A binder for the DUF551 domain-containing protein faces a mixed surface, where greasy and aromatic side chains lie among charged ones. How can a nanobody cover the nonpolar parts without cutting the charges off from water and leaving them unpaired?

The target sequence is: MSGWIKVSGTEDVPIGEWLVIMANGKKGFCEVNKTRNGTIAVINGHFYFDLAPVIAYHALPTYEEEINNG

The starting nanobody is: QVQLQESGGGLVQPGGSLRLSCAASGFTSGKYLIGWFRQAPGKEREFVAASLQSHDITNYADSVKGRFTISTDNAKNTVYLQMNSLNSGDTAVYYCAAAVRVRAAVHRPENYDYWGQGTQVTVSS

The two are predicted to dock like this:
């Protein structure tokens, strides 16, 4: 799908909130913070250290409400 | 008017199964982040599962992973929670919720904009 940005691992994902695809094909909801000691990412509530590396990320979607919540 | 209504709760034996339904009206459920939460007496509302159908992403709480499955029927605008291998720890009121603006912390109830009234699930001990 357009909008997916390929990366070479979890430490290449920018600071922010993202949808992600990992190297094992699994997808998740990701929060990324970067510190002076490296990237800290949480994917589906789990620290990335025990997870397959991220290979793509995508912006979080926002959907129009019926009541035009704009 | 955006509305969510849960159904399918009941009394079940340990090891049994139930399927909960979350019927949506006033919006297309497949376009929104849908979450399931539960609340046992004397406890805080607990994350169970979330689904973002548009991008084929699900997240399950560790306590339910492998036992619970989200599915959808888009013709009925309904999201389901299939619950298998139930135990007494699953006894709770189950709520479905929807988020317009998706946040990565899908386990936090404050990130959801619309809530159903809840359906009781009781697993006999």
């Amino acid at each position: 799908m357009s909008g997916w940005i390929k990366v070479s691992g979890t430490e290449d994902v920018p600071i922010g909130e993202w949808l992600v695809i990992m190297a094992n094909g699994k997808k998740g909801f990701c929060e990324v913070n970067k510190t002076r000691n490296g990237t800290i990412a949480v994917i589906n509530g789990h620290f990335y250290f025990d997870l397959a590396p991220v290979i793509a990320y995508h912006a979080l979607p926002t959907y129009e409400e019926e009541i035009n919540n704009g | 008017q955006v509305q969510l209504q849960e159904s399918g709760g009941g009394l079940v034996q340990p090891g049994g199964s139930l399927r909960l339904s979350c019927a949506a009206s006033g919006f297309t459920s497949g376009k929104y982040l849908i979450g399931w939460f539960r609340q046992a007496p004397g406890k805080e509302r607990e994350f169970v599962a979330a689904s973002l159908q548009s991008h084929d992403i699900t997240n399950y709480a560790d306590s339910v992973k492998g036992r619970f499955t989200i599915s959808t029927d888009n013709a009925k605008n309904t999201v389901y929670l299939q619950m298998n291998s139930l135990n007494s720890g699953d006894t709770a009121v189950y709520y479905c919720a929807a988020a317009v603006r998706v946040r990565a912390a899908v386990h936090r109830p404050e990130n959801y904009d619309y809530w159903g009234q809840g359906t009781q699930v009781t697993v006999s001990s």

Structures and outcomes alike are computed, so each mutation's effect is inferred from a prediction rather than measured. Numbering runs sequentially along each chain, not by an antibody scheme. Every mutation is in the nanobody, and each round is compared with the current lead, the best design so far.

Problem. In CDR2, Ile57 rests against the target's Leu19, Lys27, Gly28 and Phe29. What does I57Y do?

Solution. The variant is predicted to bind far worse and is dropped. The model cannot place it with confidence. A rigid, bulky ring probably does not fit this spot on the target's strands.

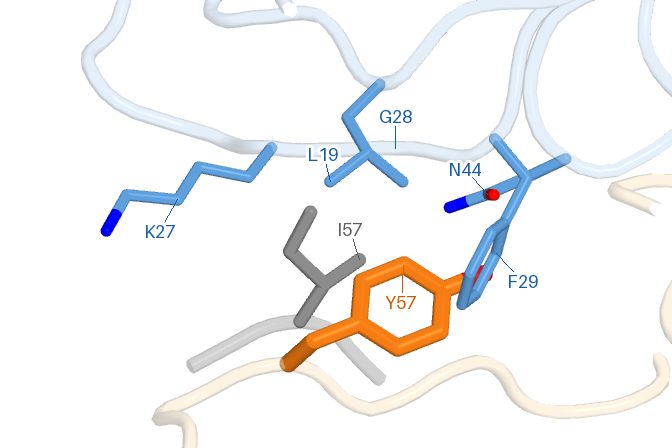
I57Y overlaid on the earlier pose, with the old side chain gray, the new one orange and target residues, including Leu19 and Phe29, blue. These views use one predicted model apiece and draw its polar contacts as dashes; a bond that most other predictions lack is treated as absent in the text.

Problem. The nanobody's Phe27, in CDR1, has no lasting contact, while Leu52, in CDR2, touches the target's Leu19, Phe29 and Pro61. How do F27M and L52T fare together?

Solution. The pair scores far below the current lead, with no reliable docking. Shorter, polar threonine may cover that nonpolar patch poorly, though the two effects cannot be separated.

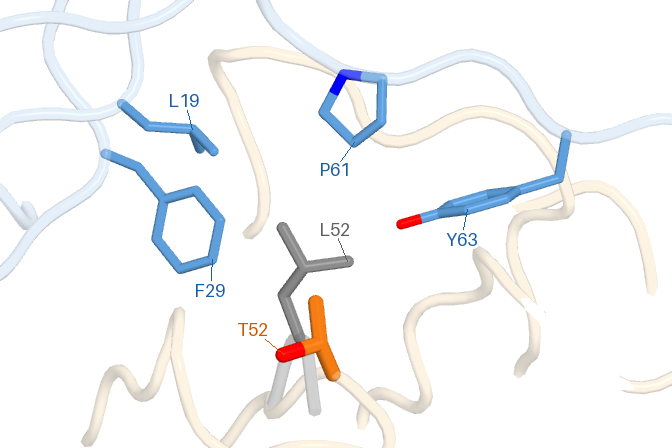
L52T overlaid on the earlier pose, beside the target's Leu19, Phe29 and Pro61.

Problem. Val102 in CDR3 lies against the target's Pro61, and their backbones share a hydrogen bond. What follows from V102I?

Solution. Predicted binding is about the same, so valine stays. Isoleucine touches Pro61 without the hydrogen bond. The nanobody's Lys31 gains bonds to target Tyr63 and Glu66, while its His55 loses one to target Lys27. These changes may offset each other.

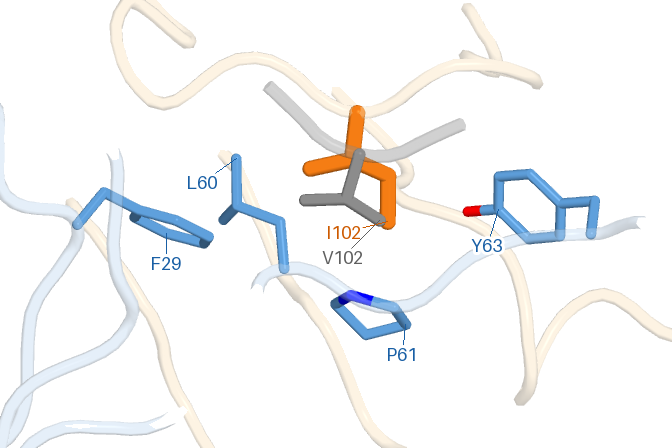
V102I near the target's Phe29, Leu60, Pro61 and Tyr63.

Problem. Val106 in CDR3 leans on the target's Phe29. What happens with V106T, which trades a methyl group for a hydroxyl?

Solution. By the model, this design is more likely to bind, and it becomes the current lead. Threonine still meets Phe29, although the nanobody's Ala104 no longer does. The contacts do not explain the gain; perhaps a hydroxyl suits a partly exposed position.

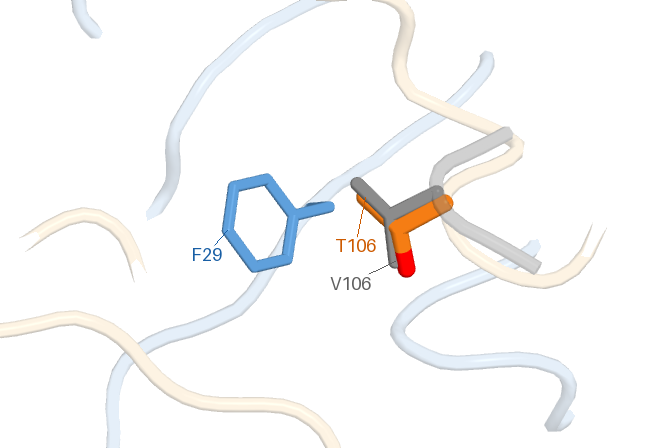
V106T beside the target's Phe29.

Problem. Tyr32 in CDR1 sits against the target's Tyr63. What is the effect of Y32G, which removes the side chain?

Solution. The mutation is predicted to stabilize the complex and joins V106T in the current lead. Glycine only grazes Tyr63, but the nanobody's Arg101 forms a salt bridge with target Glu64, and its Ala104 returns to target Phe29. Removing the ring may let the loops settle more comfortably.

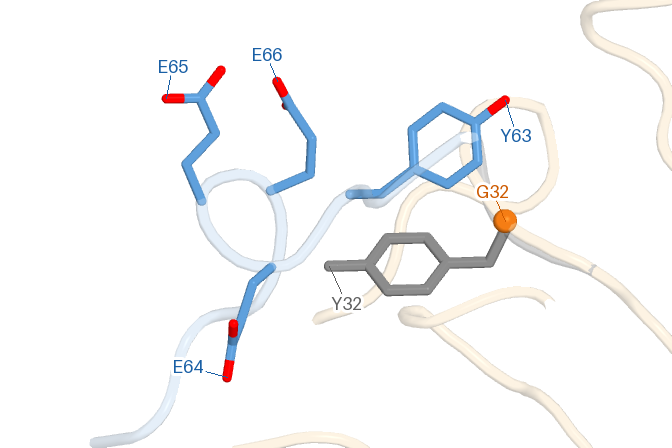
Y32G near the target's Tyr63, Glu64, Glu65 and Glu66.

Problem. Asn59 in CDR2 touches the target's Phe29 and Asn44, one nonpolar and one polar. How does N59L compare?

Solution. It scores far below the current lead and is discarded. Leucine reaches both residues, but hydrogen bonds from the nanobody's Thr58 and Asp62 to the target's Asn44 and His46 vanish, as does the contact between nanobody Leu33 and target Phe29. The amide probably suits this polar edge better.

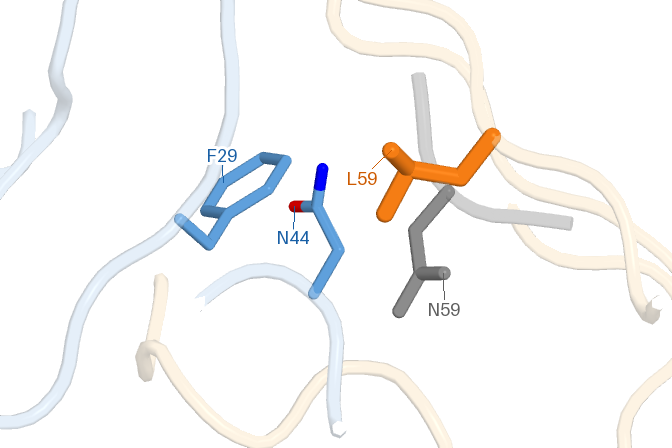
N59L beside the target's Phe29 and Asn44.

Problem. Leu33 in CDR1 also meets the target's Phe29. What does L33K bring?

Solution. The model makes this variant much less likely to bind, so leucine remains. Lysine still touches Phe29, and at target Lys27 a salt bridge from nanobody Asp56 appears as the hydrogen bond from nanobody His55 goes. The likely cost is holding a charge in nonpolar surroundings.

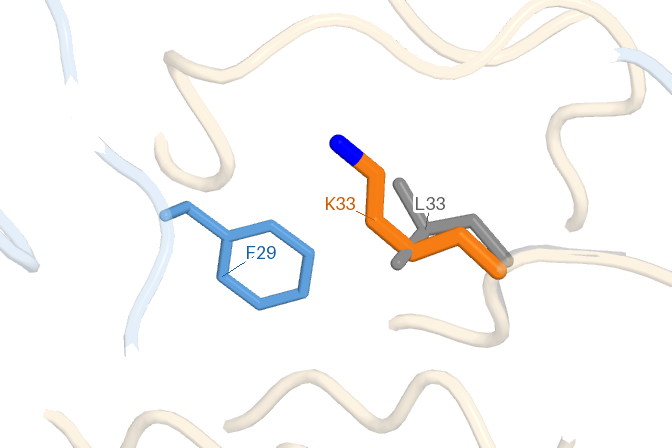
L33K beside the target's Phe29.

Problem. Leu52 in CDR2 now contacts the target's Leu19, Phe29, Pro61 and Tyr63. How does L52P perform?

Solution. Predicted binding falls sharply, no dependable arrangement emerges, and the variant is dropped. Proline constrains the backbone and, like threonine earlier, lacks leucine's reach. Both results suggest that this patch needs a sizeable nonpolar side chain.

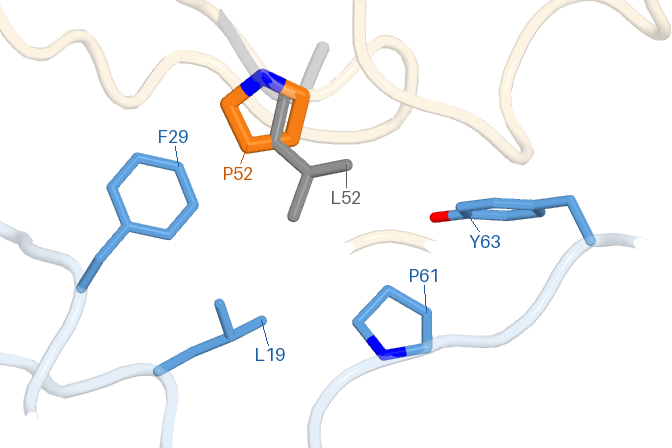
L52P overlaid on the earlier pose, among the target's Leu19, Phe29, Pro61 and Tyr63.

Problem. The nanobody's Phe27 now touches target Ile67, and its Val102 retains both the contact and the backbone bond with target Pro61. What do F27Y and V102W do together?

Solution. They score below the current lead and are not kept. The nanobody shifts, with Tyr27 meeting target Tyr63 and Trp102 spreading over target Phe29, Pro61, Tyr63 and Glu66. Nanobody Leu52 loses target Leu19 and Pro61. Tryptophan may be wedging it away, although neither mutation is isolated here.

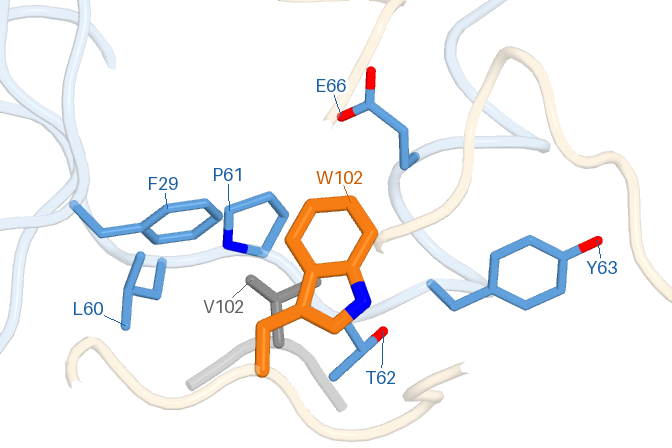
V102W among the target's Phe29, Pro61, Tyr63 and Glu66.

Problem. In CDR3, Val102 sits on target Pro61, while Ala104 touches target Glu17, Phe29 and Glu31 and bonds to Glu17 through its backbone. What comes of V102W with A104V?

Solution. This pair is predicted to destabilize the complex greatly and is set aside. Val104 adds target Cys30 and Trp102 again spreads widely, but the nanobody shifts, its Leu33 leaving target Phe29 and its Leu52 leaving target Leu19. Crowding is a plausible cause, with tryptophan common to both shifted designs.

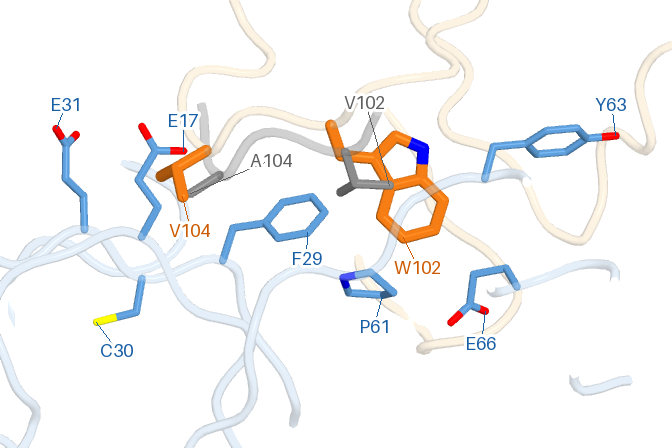
A104V and V102W near the target's Glu17, Phe29, Glu31 and Pro61.

Problem. The nanobody's Ile57 still lies on the target's Leu19, Lys27, Gly28 and Phe29. How does I57Y behave with V106T and Y32G present?

Solution. Once more it is predicted to bind far worse, with no trustworthy placement, and is dropped. Changes in the other loops apparently make no room for the ring.

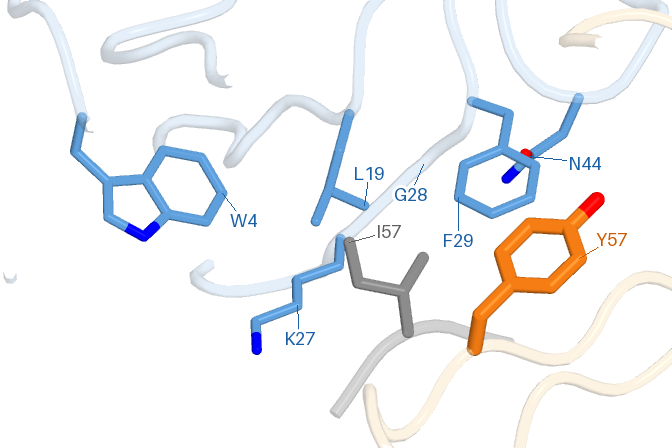
I57Y near the target's Trp4, Leu19, Lys27, Gly28 and Phe29.

Problem. Besides Ile57 on that patch, the nanobody has Val100 in CDR3, touching target Tyr63, Glu64 and Ile67 and sharing a backbone hydrogen bond with Tyr63. What results from I57V with V100L?

Solution. The pair scores above the current lead and is carried forward. Val57 keeps the same neighbours, and Leu100 holds on to Tyr63 and its backbone bond. The nanobody's Phe27 and Thr28 engage that tyrosine, while its Ser54, Arg101 and Val102 lose polar links to the target. A closer CDR1 fit may explain the gain, but neither mutation can be credited alone.

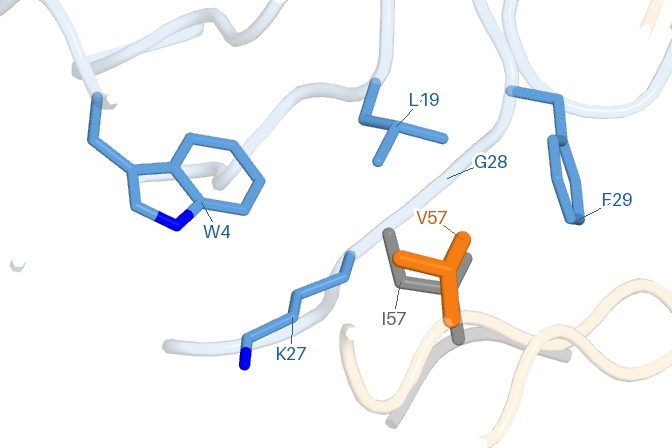
I57V near the target's Leu19, Lys27, Gly28 and Phe29.

Problem. Phe27 in CDR1 now rests on the target's Tyr63. What does F27Y do by itself?

Solution. The prediction hardly moves, and phenylalanine stays. The new ring keeps the contact, though nanobody Thr28 loses a hydrogen bond to Tyr63. This tolerance points toward V102W as the cause of the earlier pair's decline, albeit in a different background.

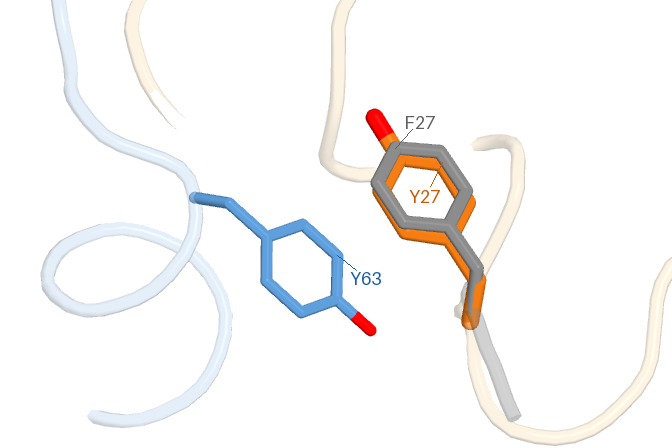
F27Y beside the target's Tyr63.

Problem. Thr58 in CDR2 bonds through its backbone to the target's Asn44. What is the outcome of T58V?

Solution. The variant is about as likely to bind, by the model, and is not adopted. Valine preserves the bond, presumably because it does not involve threonine's hydroxyl.

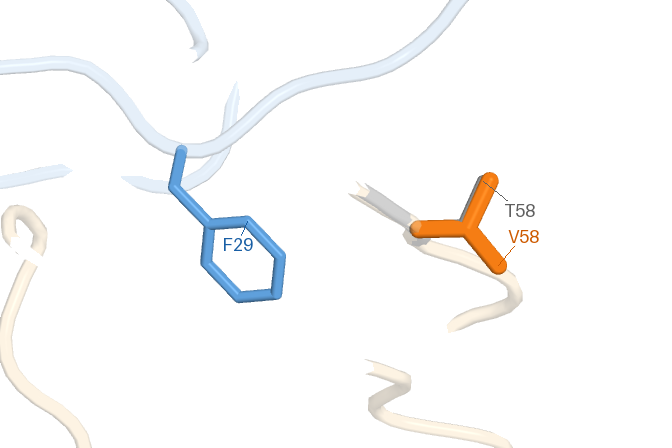
T58V with the target's Phe29.

Problem. In CDR2, Asp56 forms a salt bridge with target Lys27, and Val57 covers target Leu19, Lys27, Gly28 and Phe29. How do D56W and V57D fare?

Solution. They score far below the current lead, which stands, and the model finds no convincing complex. Removing the bridging aspartate or putting a charge on the greasy patch could each be responsible.

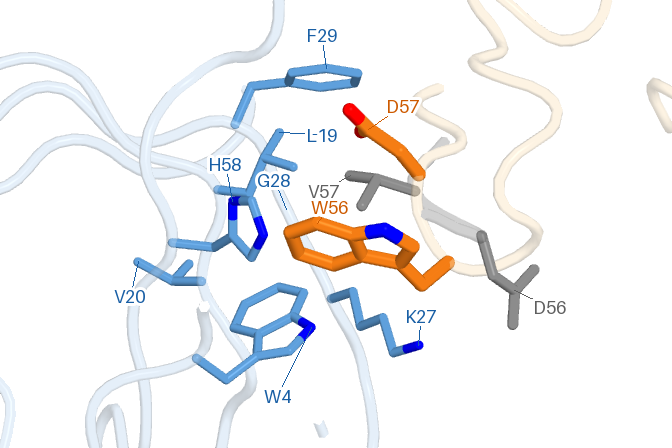
V57D and D56W overlaid on the earlier pose, near the target's Leu19, Lys27 and Phe29.

Problem. Leu100 in CDR3 touches the target's Tyr63 and bonds to its backbone, close to several glutamates. What does L100R do?

Solution. Predicted binding is essentially unchanged, so leucine stays. Arginine keeps both Tyr63 interactions and reaches target Glu65 without forming a salt bridge. Water may screen the charges here.

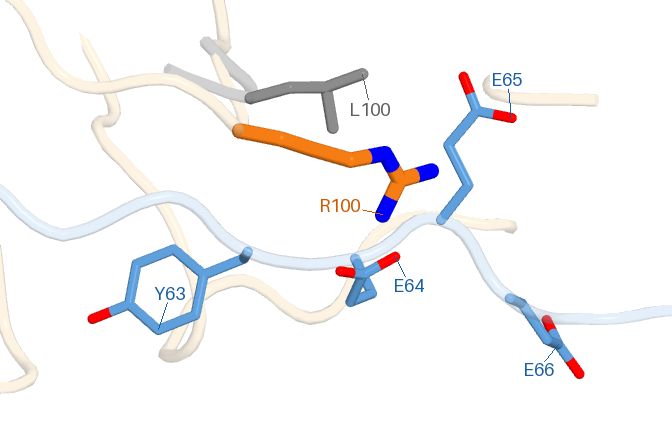
L100R near the target's Tyr63, Glu64, Glu65 and Glu66.

Problem. With the nanobody's Leu100 still against target Tyr63, what happens with L100M?

Solution. It scores level with the current lead and is not kept. Methionine makes the same contact and backbone bond. Valine, leucine, arginine and methionine all form that bond, suggesting that the backbone does much of the work here.

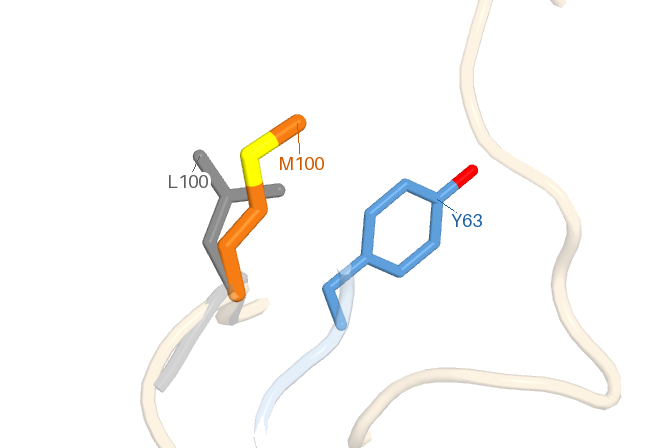
L100M beside the target's Tyr63.

Problem. Gly26 in CDR1 only brushes the target's Tyr63. What follows from G26F?

Solution. The model sees little difference, and glycine remains. The ring reaches target Glu65, and the nanobody's Ser54 and Val102 regain hydrogen bonds to target Tyr63 and Pro61. However, its Phe27 and Thr28 lose contacts with Tyr63, so the exchange seems to balance out.

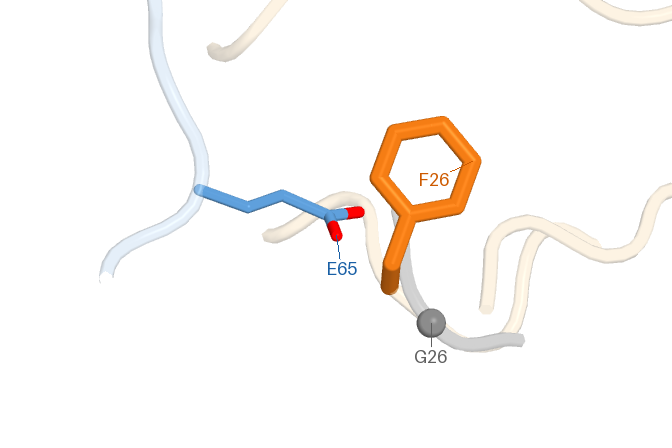
G26F beside the target's Glu65.

The best design overall carries Y32G, I57V, V100L and V106T. It is predicted to bind far better than the start, with a confidently modelled interface.

Its sequence is: QVQLQESGGGLVQPGGSLRLSCAASGFTSGKGLIGWFRQAPGKEREFVAASLQSHDVTNYADSVKGRFTISTDNAKNTVYLQMNSLNSGDTAVYYCAAALRVRAATHRPENYDYWGQGTQVTVSS

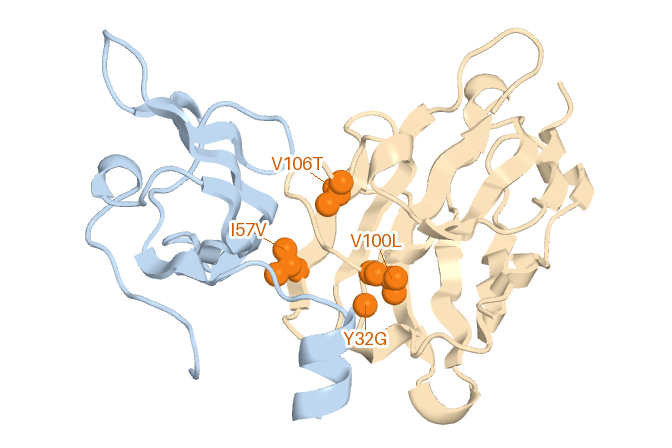
The final complex, with the target pale blue, the nanobody pale orange and the side chains that differ from the start as orange spheres.

The predictions favor a binder that covers the target's Leu19, Phe29 and Pro61 with modest nonpolar side chains: leucine at nanobody positions 33 and 52, and valine or isoleucine at 57 and 102. Around that core, they favor asparagine at 59 and threonine at 106. In the modelled complex, the nanobody's Asp56 and Arg103 pair with the target's Lys27 and Glu17, while its His55, Thr58, Asp62 and Ala104 add hydrogen bonds.

Near the target's Tyr63, the predictions favor glycine over tyrosine at nanobody position 32 and accept either phenylalanine or tyrosine at 27. Position 100 tolerates several side chains, all preserving its backbone bond.

In the nanobody, they argue against lysine at 33, proline at 52, tyrosine at 57 and leucine at 59. Threonine at 52, aspartate at 57 and tryptophan at 102 are also suspect, though tested only in pairs. Extra contacts do not appear to repay disturbing the fit around the target's Leu19 and Phe29.